Designing a minibinder against the tail terminator

The target is the tail terminator protein: MALIFDAKVALFEAMKATVPADVQCTFAETGDNSRRKQVWLGATTDDDLAPAAMRSGAKPTNVTGYVEAHAVVTTPGNPIDAERAVYAIRDHVKEACGALNADLASVPGLLDVRPESASVESTETTDGAYSALTVRVRVRGRVYQ

The starting binder has 66 residues: SVKAENERFLKILQKYSKELKEAKAEGKEINFLMLMRRFKFALKDADFELSDENKKIAEEIFALAQ

Nothing here is measured in a lab; the structures and outcomes alike are a model's predictions.

What happens when the binder takes L to K at position 33 and D to N at position 45? The model finds this candidate less likely to bind, so the starting design remains the parent, the best design so far. Both replacements make the second helix more positive, but neither design docks reliably, leaving no contacts to explain the result.

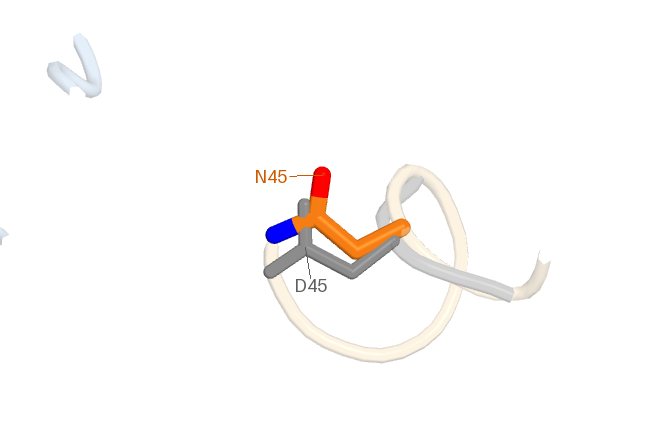
D to N at position 45, old binder overlaid on the new pose, with the old side chain gray, the new one orange and target residues, elsewhere blue, too distant to draw. These views use one predicted model apiece and draw its polar contacts as dashes; the description keeps to bonds found in a majority of the models.

How about R to F at position 37? Binding is predicted to be less likely, and the parent stays. An aromatic ring replaces a positive charge on the second helix, but the binder's placement is too uncertain to suggest a cause.

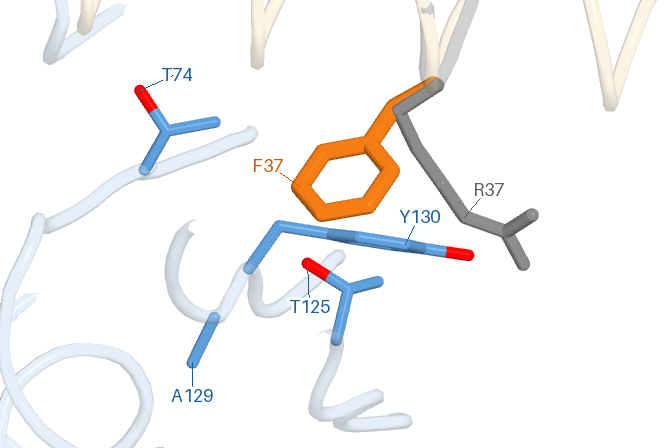
R to F at position 37, overlaid near target T74, T125, A129 and Y130.

What of I to H at position 30 with M to L at position 34? This pair is also less likely to bind, by the model, and is dropped. No dependable interface emerges, and the two effects cannot be separated.

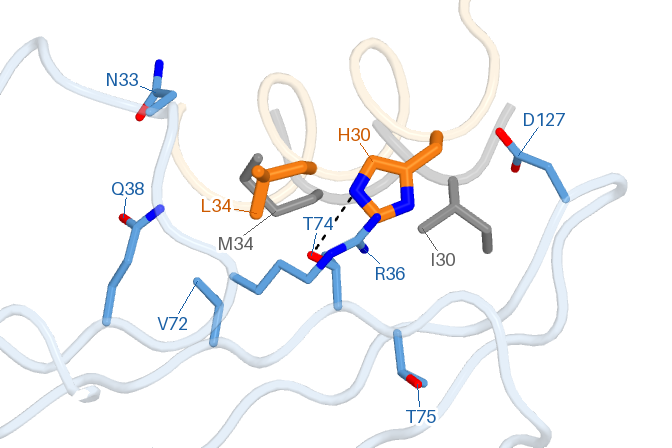
I to H at position 30 and M to L at position 34, near target V72, T74 and D127.

What does I to V at position 30 do? The model rates it more likely to bind, making it the parent. The binder now docks convincingly, with V30 against target T74, D127, G128, A129 and Y130 and its backbone hydrogen-bonded to D127. Valine is one carbon smaller than isoleucine, suggesting that space here is tight.

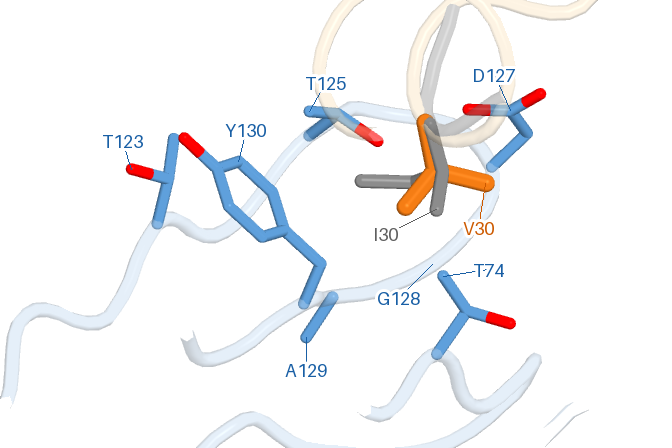
I to V at position 30, among target T74, D127, G128, A129 and Y130.

How does E to H at position 29 fare? It is far less likely to bind, by the model, and is discarded. The parent's E29 touches target T125 and hydrogen-bonds to T126 and, through its backbone, D127. Histidine removes a like-charge encounter with D127 yet leaves docking uncertain, so glutamate's hydrogen bonding may outweigh that repulsion.

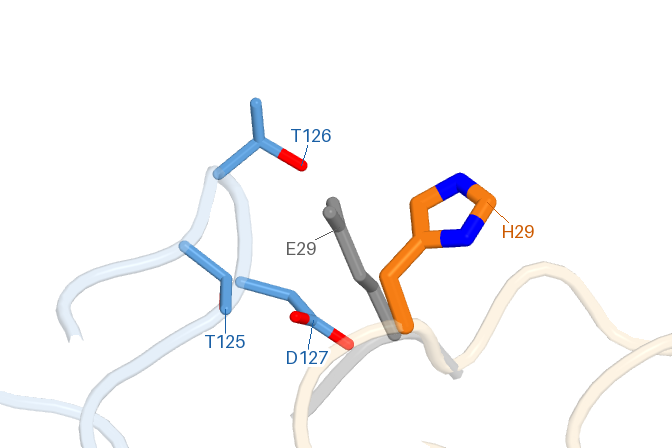
E to H at position 29, overlaid beside target T125, T126 and D127.

What about R to L at position 38? Predicted binding becomes far less likely, so R38 stays. This binder arginine forms a salt bridge with target E29, hydrogen-bonds to Q38 and the D32 backbone, and lies against W40 and V72. Leucine cannot make the polar links, which probably explains why the candidate finds no settled position.

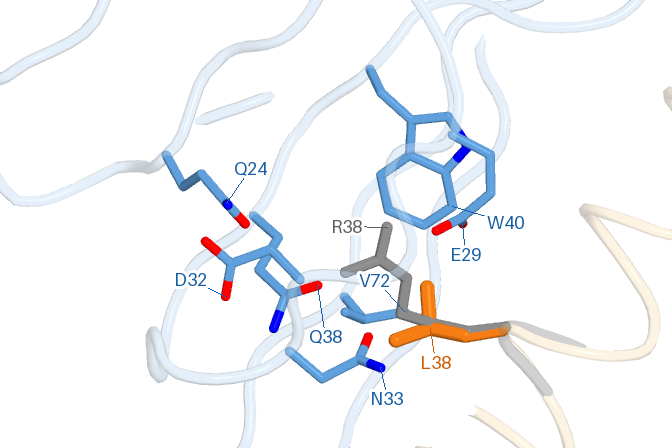
R to L at position 38, overlaid near target E29, D32, Q38 and W40.

What follows from Y to H at position 16? The model judges binding far less likely, and the parent holds. From the binder's first helix, Y16 touches and hydrogen-bonds to target E29. With histidine the docking becomes unclear, perhaps because a smaller, more polar ring covers this spot poorly.

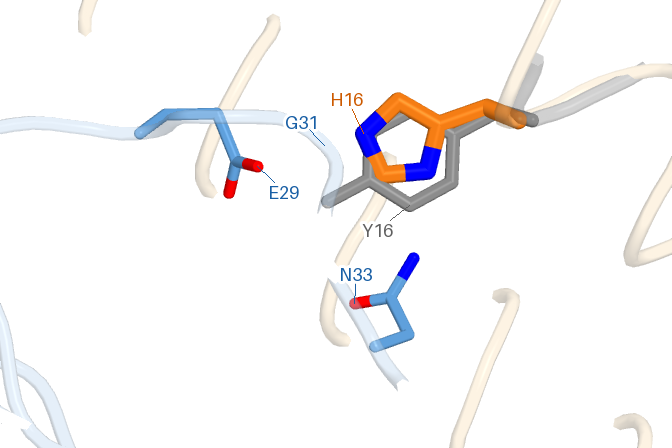
Y to H at position 16, overlaid near target E29, G31 and N33.

How do L to Y at position 35 and R to N at position 38 work together? The candidate is far less likely to bind, by the model, and is set aside. Binder L35 rests on target N33 in the parent, while the candidate has no reliable placement. Asparagine is probably too short for arginine's network, though tyrosine may contribute too.

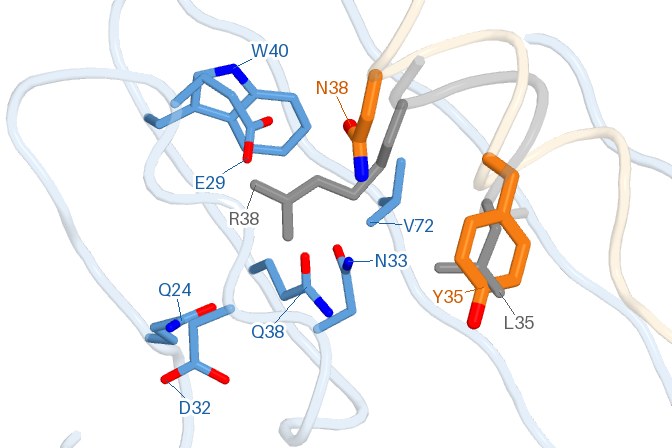
L to Y at position 35 and R to N at position 38, overlaid near target E29, N33 and Q38.

What does L to Y at position 33 bring? Binding is less likely in the model, so leucine remains. Binder L33 sits against target T125 and Y130. Tyrosine may be too bulky there, although its complex is too uncertain to confirm that.

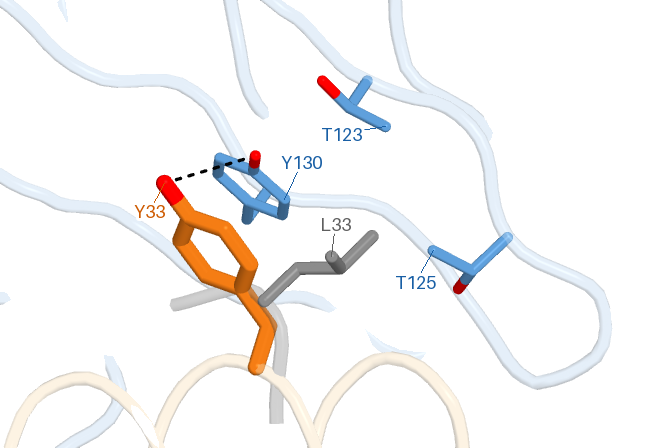
L to Y at position 33, beside target T123, T125 and Y130.

And Y to S at position 16? The model calls this far less likely to bind, and the parent is unchanged. Serine keeps a hydroxyl but has no ring to lay against target E29. The loss of a dependable fit again suggests that this position needs a large packing surface.

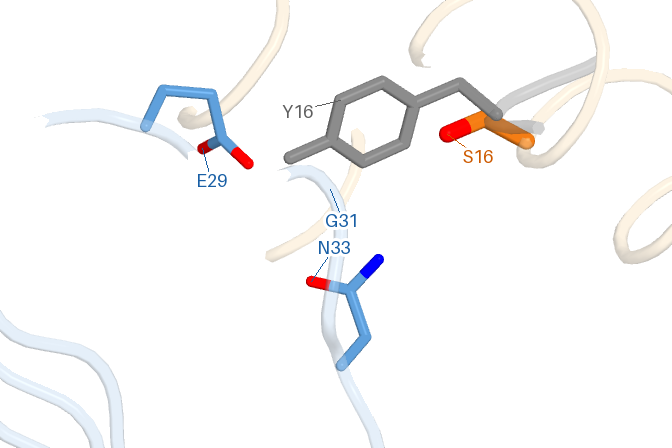
Y to S at position 16, overlaid near target E29, G31 and N33.

What happens with M to L at position 34 alone? It makes binding far less likely, by the model, and is rejected. Binder M34 lies across target V72 and T74, whereas the leucine candidate cannot be placed with confidence. Both side chains are hydrophobic, so methionine's longer, unbranched shape may be what counts.

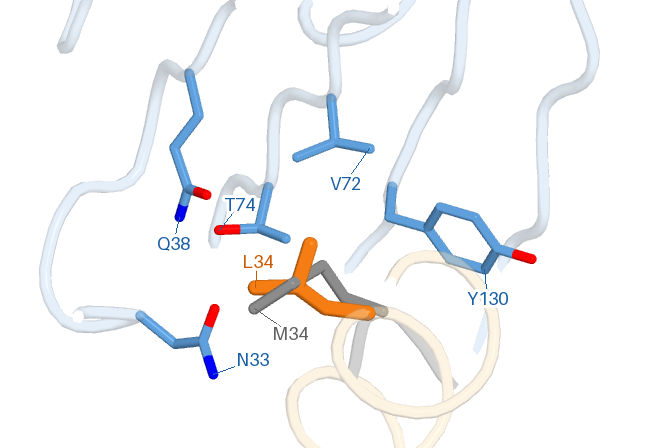
M to L at position 34, near target V72, T74 and Y130.

How about K to H at position 28 with R to N at position 37? The pair is predicted less likely to bind and is not kept. In the parent, loop residue K28 only grazes target D127, while R37 forms a salt bridge with E121 and contacts Y130 and A132. The candidate's docking is unresolved, and either replacement could be responsible.

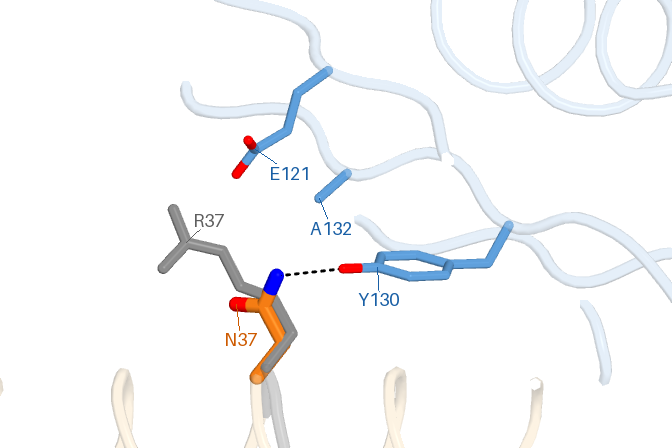
R to N at position 37, near target E121, Y130 and A132.

What comes of F to E at position 41? By the model, binding is far less likely, so the parent stands. Binder F41 nestles against target W40, H70 and A132. Glutamate puts a charge on this largely aromatic patch, a plausible reason why no clear binding arrangement survives.

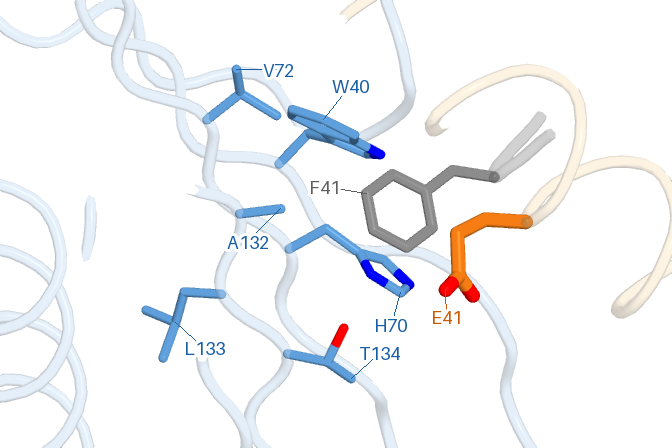
F to E at position 41, facing target W40, H70 and A132.

What does I to L at position 12 change? The candidate is more likely to bind, by the model, and becomes the parent. Isoleucine makes no consistent target contact from the first helix, but leucine reaches target E29. The two are the same size, so moving the branch outward probably improves the fit.

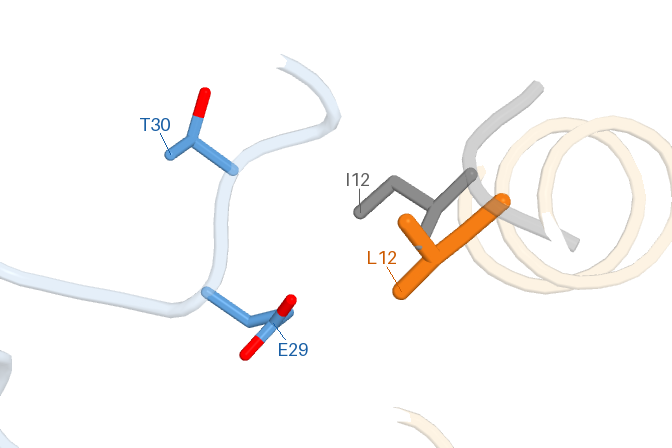
I to L at position 12, beside target E29 and T30.

How do R to Q at position 37 and F to W at position 41 fare? The model finds the pair more likely to bind, and both carry forward. Binder Q37 gives up the salt bridge to target E121 and only brushes Y130 and A132. W41 keeps phenylalanine's partners and adds target V72, which binder R38 stops touching, while binder M34 gains target Y130. The larger ring may fill the patch better, but neither replacement is tested alone.

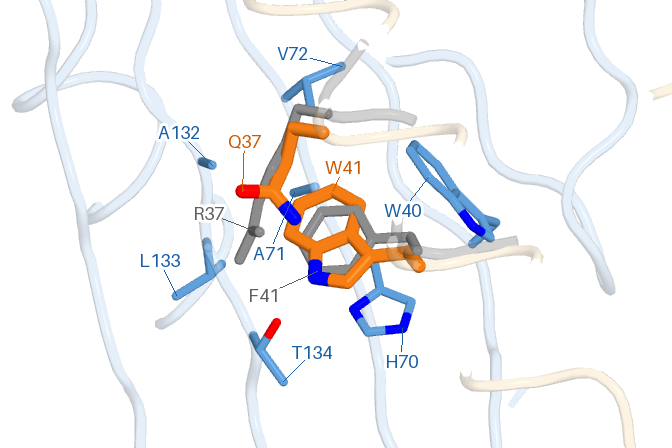
R to Q at position 37 and F to W at position 41, near target W40, H70, V72 and A132.

What about L to G at position 35? Predicted binding is less likely, so L35 stays. Contact with target N33 dwindles, and binder K15 and D45 lose hydrogen bonds to the backbones of target G31 and A43, respectively. Glycine offers no side chain for packing and may also loosen the helix.

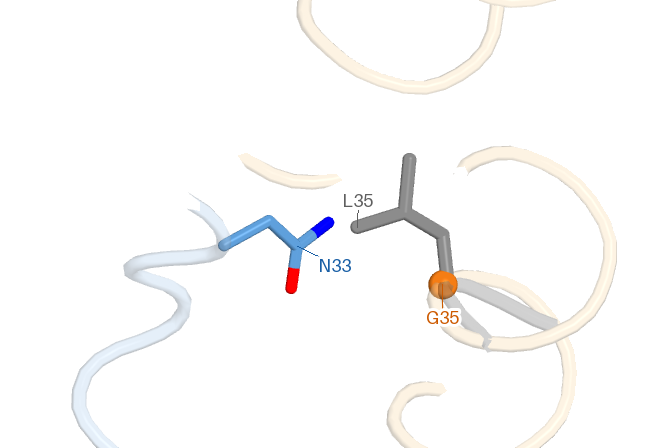
L to G at position 35, beside target N33.

Where does V to A at position 30 lead? The candidate is about as likely to bind, by the model, and the parent keeps valine. Alanine preserves the backbone hydrogen bond to target D127 but packs against T74 and T125 instead of D127 through Y130. Binder E29, L33 and Q37 gain contacts that may compensate. Either small side chain seems to fit.

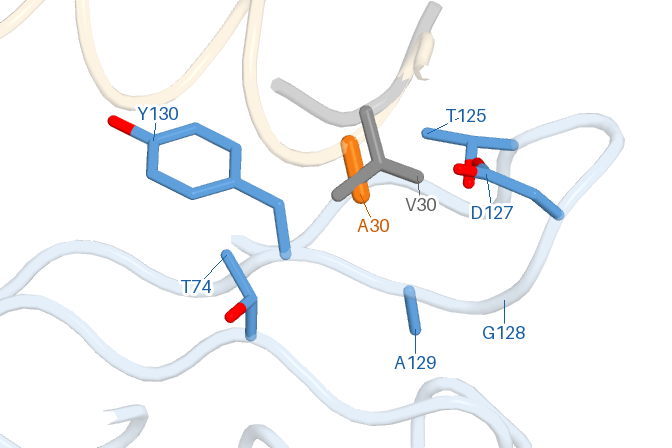
V to A at position 30, among target T74, T125, D127 and Y130.

What is the effect of E to K at position 22? The model rates binding more likely, and this becomes the parent. Neither residue steadily touches the target from the first helix. Binder Q37 and R38 gain packing against target Y130 and V72, but the K15 and D45 hydrogen bonds to the target backbone vanish, as does binder K44's salt bridge with target E68. These mixed shifts do not explain the gain.

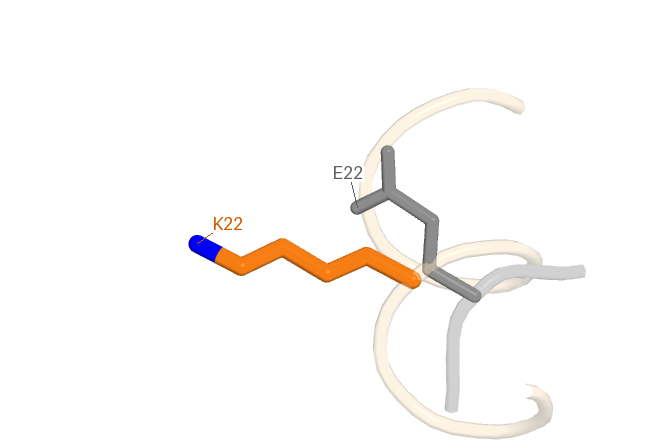
E to K at position 22, with no target residue close enough to draw.

How does Y to F at position 16 turn out? It is more likely to bind, by the model, and is kept. Phenylalanine loses the hydrogen bond to target E29 but still lies against it and adds G31. Binder L12 also gains target T30, and binder R38 packs against target E29. Alongside histidine and serine, this suggests that the hydrophobic ring matters more than the hydroxyl.

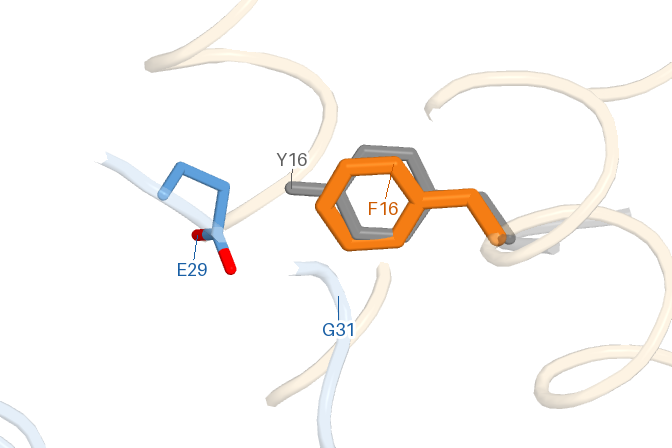
Y to F at position 16, beside target E29 and G31.

That candidate is the best overall, carrying L12, F16, K22, V30, Q37 and W41. The model finds it far more likely to bind than the starting design and is confident in its interface, where binder K44 again pairs with target E68.

Its sequence is: SVKAENERFLKLLQKFSKELKKAKAEGKEVNFLMLMQRFKWALKDADFELSDENKKIAEEIFALAQ

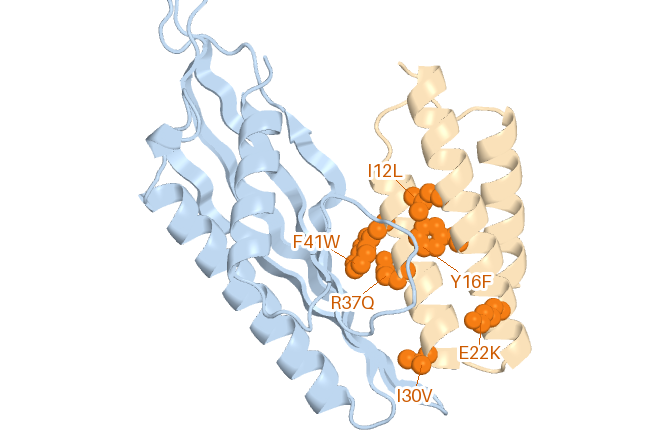
The final complex, with the target pale blue, the binder pale orange and side chains that differ from the start as orange spheres.

So what does this target want? Along the binder's second helix, the predictions favor valine or alanine at position 30 beside the target's D127 loop, methionine at 34 over target V72 and T74, and a large aromatic at 41 against target W40 and H70. They also favor glutamate at 29 to hydrogen-bond with target T126, arginine at 38 to link target E29, D32 and Q38, and leucines at 33 and 35. Glutamine at 37 is supported only together with tryptophan at 41.

On the first helix, the predictions prefer leucine at 12 and phenylalanine at 16 against the target loop from E29 to G31, plus lysine at 22 for unclear reasons. They disfavor isoleucine at 30, tyrosine at 33, leucine at 34, glycine at 35, a negative charge at 41, smaller polar residues at 16, and giving up the binder's E29 or R38.